Designing a nanobody against a cyanobacterial ferredoxin

A protein surface crowded with charges poses a difficult chemical problem. Every charged group that a binder covers loses some of its water and needs compensation, while nonpolar side chains must find purchase between the charges. Our target, a ferredoxin from Cyanophyceae, offers such a site: a largely helical face where arginines and glutamates mingle with leucines and tyrosines. The binder is a nanobody of 118 residues. All structures and outcomes here are computed from models of the interface, and none is measured.

Target sequence: MSEVSRLQETVNNLALQKIQRHIFLCADQTKPKCCSHEAGVESWNYLKRRLSELKLDQPNSDPSCLVFRTKANCLRVCCSGPILLIYPEGVWYQKATPEVIERIIQEHLLNNCLVEEYLFLHRCLPNSELQTDQVP

Starting binder: QVQLQESGGGLVQAGGSLRLSCAASGTIDDNYDGGWYRQAPGKEREFVATIISSGFKTYADSVKGRFTISRDNAKNTVYLQMNSLKPEDTAVYYCAVTLLSRGRKTYWGQGTQVTVSS

Residues are numbered sequentially along each chain, without an antibody numbering scheme. The binder initially uses its framework and all three binding loops, CDR1, CDR2 and CDR3. Each step makes one replacement in the template, meaning the best design so far, and is judged against it.

We begin with Y59W in the binder's CDR2, where the tyrosine only grazes target E99 and R103. With this replacement, predicted binding comes out far weaker than for the template. No reliable bound arrangement emerges, so there are no new contacts to examine. The larger ring may be hard to accommodate, but that is conjecture.

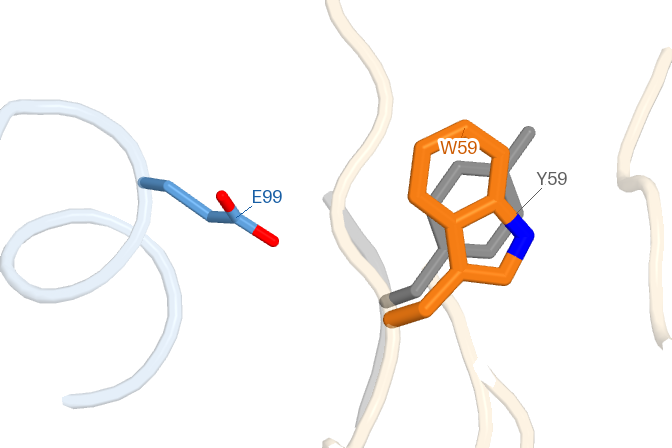
Y59W near target E99, with the old side chain gray, the new one orange and target residues blue, as in all the close-ups. Here and below, any dashes link polar atoms that lie close in one sampled model; the description keeps to bonds found in a majority of the models.

The next step is I52Y, also in CDR2, where the isoleucine rests against target R50. Where this replacement is made, the binder's predicted affinity falls steeply. Again the complex cannot be modelled with confidence. A long, rigid aromatic side chain plausibly fits poorly in a space that suits compact isoleucine.

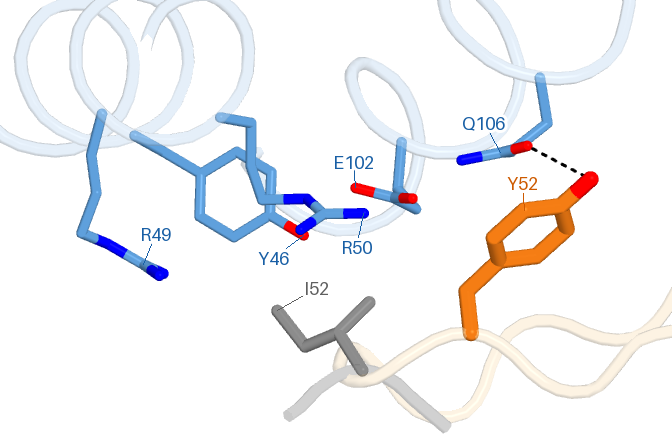
I52Y with target Y46, R49, R50, E102 and Q106.

The binder is now changed by G103P in CDR3, at a glycine that brushes target K55. What follows for modelled binding is enhancement, and the proline enters the template. It makes no lasting contact itself, but the backbone of binder L100 gains a hydrogen bond to target K55. Glycine is unusually flexible, so a more restricted residue may help the loop settle into a useful shape.

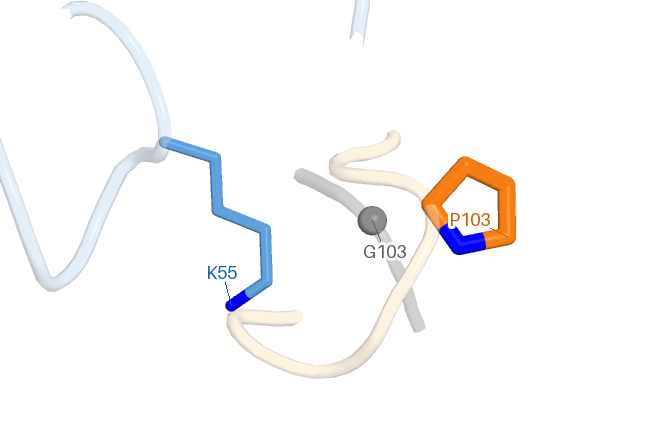
G103P beside target K55.

In CDR2, T58A shortens a threonine that lies against target E99, E102 and R103. This binder is predicted to be a stronger hit than the template, and the alanine is carried forward. Of those partners it retains only E102. A smaller side chain may let the surfaces meet more comfortably, or avoid burying a hydroxyl without a good partner.

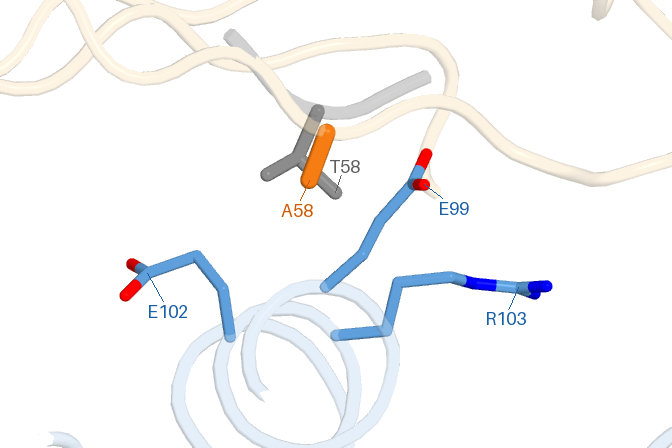
T58A with target E99, E102 and R103.

The following step, S54N, concerns a CDR2 serine at the fringe of the interface, just reaching target R49. With asparagine, computed binding comes out about equal to that of the template, which keeps its serine. The new side chain touches R49 just as lightly. Exchanging small, neutral, polar residues here seems to alter little.

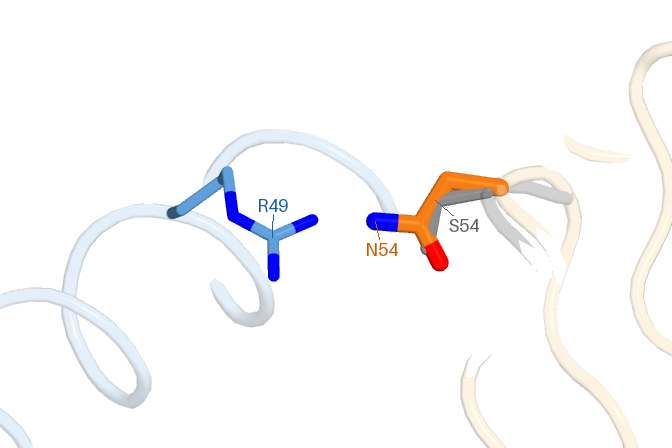
S54N near target R49.

S54F puts an aromatic ring in place of the same serine, with its faint contact to target R49. Where this replacement is made, predicted affinity slips, and serine stays. The phenylalanine does lie against target Y46, R49 and E53, so the added contact does not account for the result. One possibility is that the ring screens charged groups from water without compensating them.

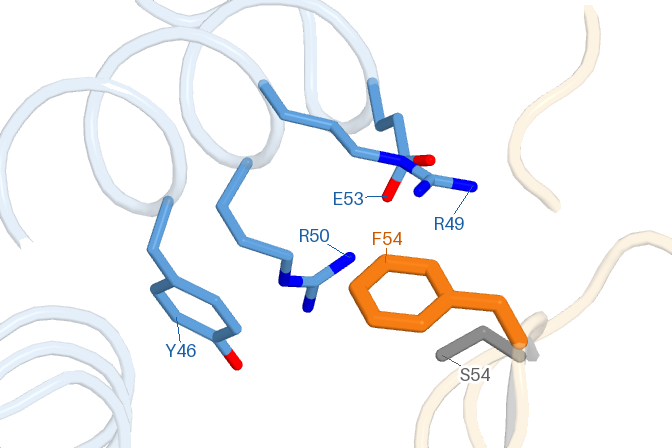
S54F with target Y46, R49, R50 and E53.

Next the binder is changed by A58Y, at the alanine that sits against target E102. What follows for predicted binding is severe impairment, and the model yields no trustworthy placement of the binder. Alanine outperforms both threonine and tyrosine here, which suggests that there is little room against this helix of the target.

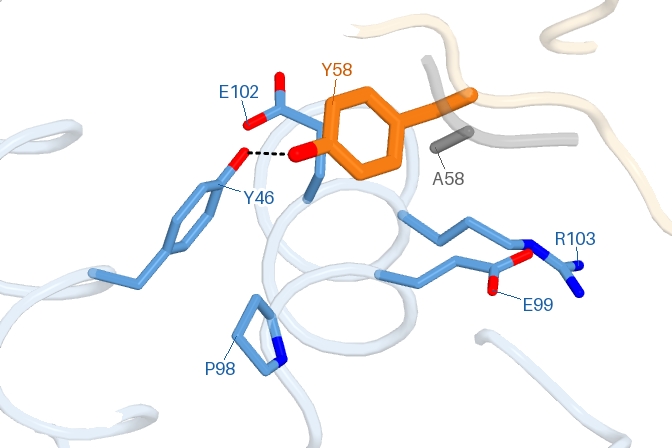
A58Y with target Y46, P98, E99, E102 and R103.

I52Q returns to the binder isoleucine, which in the current template touches target R50 and E102. The glutamine version is a weaker predicted hit than the template. It stays against R50 and forms hydrogen bonds to target Y46 and E102, while binder T50 loses contact with target Q106. Those bonds may merely replace bonds to water. Taken with I52Y, the result suggests that a compact hydrocarbon fits best, even among charged neighbours.

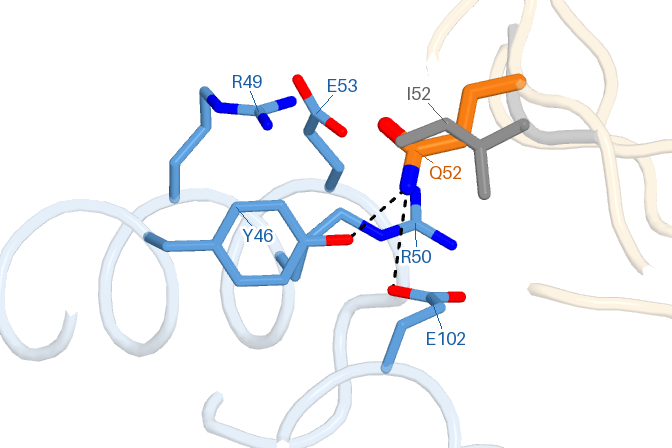
I52Q with target Y46, R49, R50, E53 and E102.

In CDR3, P103R exchanges the proline, which has no persistent target contact, for arginine. With this replacement, predicted binding comes out stronger than for the template, so it is adopted. The binder's new R103, distinct from the target's R103, only skims target K55, and binder A58 gains contact with target E99. A light touch between positive residues does not explain the gain. Proline's ring is evidently dispensable, and both successors to glycine may act through loop shape or the seating of the binder.

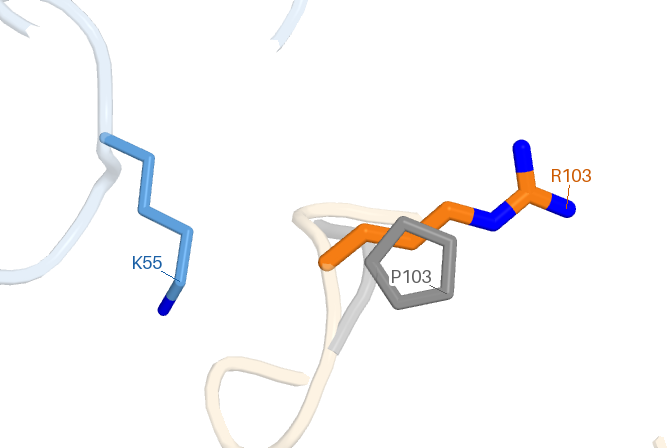
P103R beside target K55.

The next step is F56H in CDR2, where the phenylalanine nestles against target Y46, P98 and E99. Where histidine is introduced, modelled affinity drops sharply, and the template is unchanged. The new ring keeps only Y46, and binder A58 also loses target E99. Histidine is smaller and more polar, and probably cannot cover the nonpolar patch formed by the target's tyrosine and proline rings.

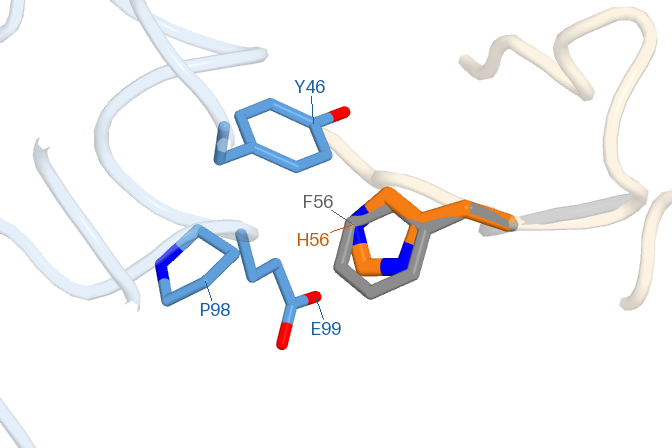
F56H with target Y46, P98 and E99.

The binder is then changed by K57T, at a CDR2 lysine in marginal contact with target E99. What follows for computed binding is no net effect, and lysine is retained. Threonine is equally marginal, although binder A58 loses its contact with E99. The lysine's charge apparently contributes little, despite the nearby glutamate.

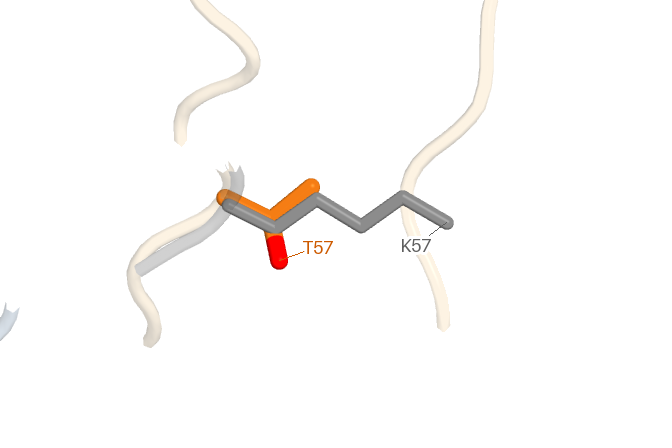
K57T, with no target residue close enough to be drawn.

R104F replaces a CDR3 arginine that hydrogen-bonds to the backbone of target L54 and lies along target L54 and L110. The resulting binder is predicted to be a far weaker hit than the template. Phenylalanine only brushes target L54 and K55, and the hydrogen bond is gone. Among other shifts, binder L100 leaves target L54, and binder T50 meets target E102 as binder I52 loses it. Arginine seems to suit this spot because it combines a flexible hydrocarbon stem with a hydrogen-bonding tip.

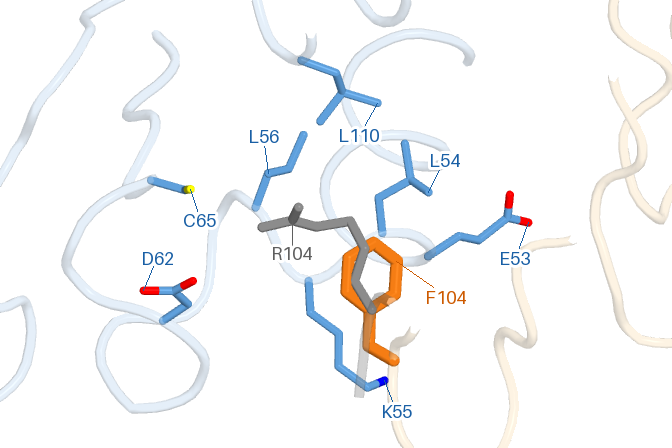
R104F with target E53, L54, K55, L56, D62, C65 and L110.

R104Y tries a hydroxyl-bearing ring in place of that arginine, the partner of target L54 and L110. With tyrosine, predicted binding comes out far weaker than for the template, so arginine remains. The ring touches both leucines but makes no hydrogen bond to the L54 backbone. Binder T50 again meets target E102, and binder L100 loses its bond to target K55. Covering the leucines thus appears insufficient: both aromatic variants lack arginine's backbone bond, and its positive charge too.

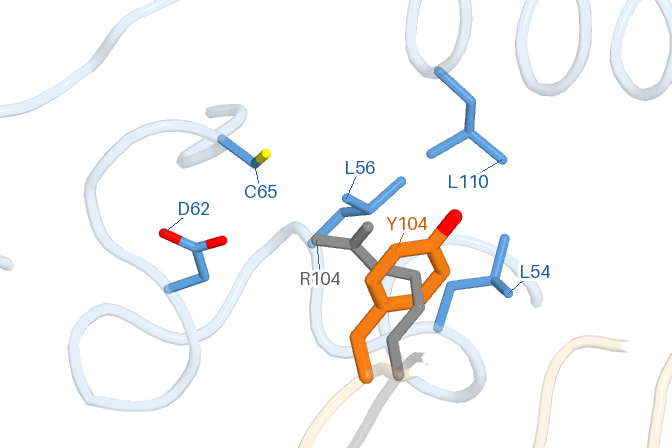
R104Y with target L54, L56, D62, C65 and L110.

In CDR1, D33P replaces an aspartate that forms a salt bridge with target R50 while sitting near the like charge of target E102. Where this replacement is made, expected affinity plunges. Proline touches target Q106 instead, and the interface rearranges. Binder T50 gains a hydrogen bond to Q106 and binder T98 reaches target L110, but binder F47 leaves Q106 and binder D61 loses its salt bridge with target R103. Losing the R50 pairing probably outweighs any relief of repulsion, though proline may also distort the loop.

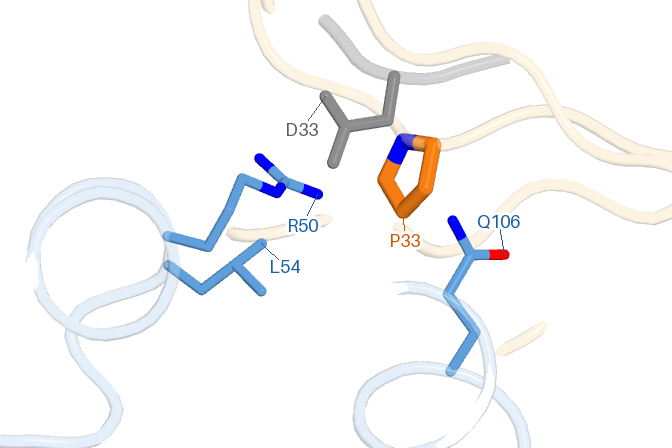
D33P with target R50, L54 and Q106.

The binder is next changed by S54E, at the serine that lightly touches target R49. What follows for predicted binding is impairment, so serine stays. Yet glutamate forms a salt bridge with R49, binder R45 gains a hydrogen bond to target N111, and binder T50 contacts target E102. These gains leave the outcome unexplained. Perhaps an exposed ion pair repays too little of the cost of shedding water, particularly with target E53 nearby.

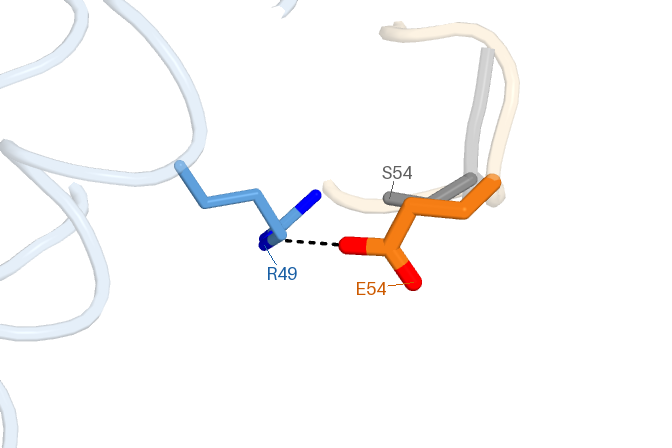
S54E beside target R49.

The best design overall carries T58A and G103R, the latter reached by way of proline. It is predicted to bind far better than the starting nanobody, and its interface is modelled with confidence.

Final binder: QVQLQESGGGLVQAGGSLRLSCAASGTIDDNYDGGWYRQAPGKEREFVATIISSGFKAYADSVKGRFTISRDNAKNTVYLQMNSLKPEDTAVYYCAVTLLSRRRKTYWGQGTQVTVSS

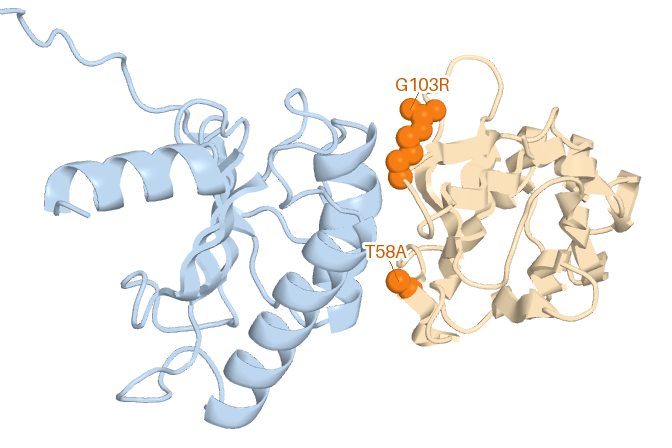
The whole final complex, with the target pale blue, the binder pale orange and the side chains that differ from the start as orange spheres.

What does this target want from a binder? The predictions favor a close-fitting CDR2: compact, nonpolar I52 against target Y46, R50 and E102, the phenyl ring of F56 over target Y46 and P98, and small A58 against target E99 and E102. On either side, they favor binder D33 paired with target R50, and binder R104 bonded to the backbone of target L54. At binder position 103, arginine does best and proline also beats glycine, though neither makes much contact.

The framework contributes too, with binder Y37 and F47 at target Q106, and salt bridges from binder D61 and K64 to target R103 and E99, respectively. These positions are untested, so their need for those side chains is inferred from the structure alone.

The predictions favor a small, neutral, polar residue at binder position 54 and tolerate lysine or threonine at 57. They argue against tyrosine at 52 or 58, tryptophan at 59, glutamine at 52, histidine at 56, proline at 33, aromatic rings at 104, and phenylalanine or glutamate at 54. On this charged surface, an added hydrogen bond or salt bridge is no guarantee of stronger predicted binding.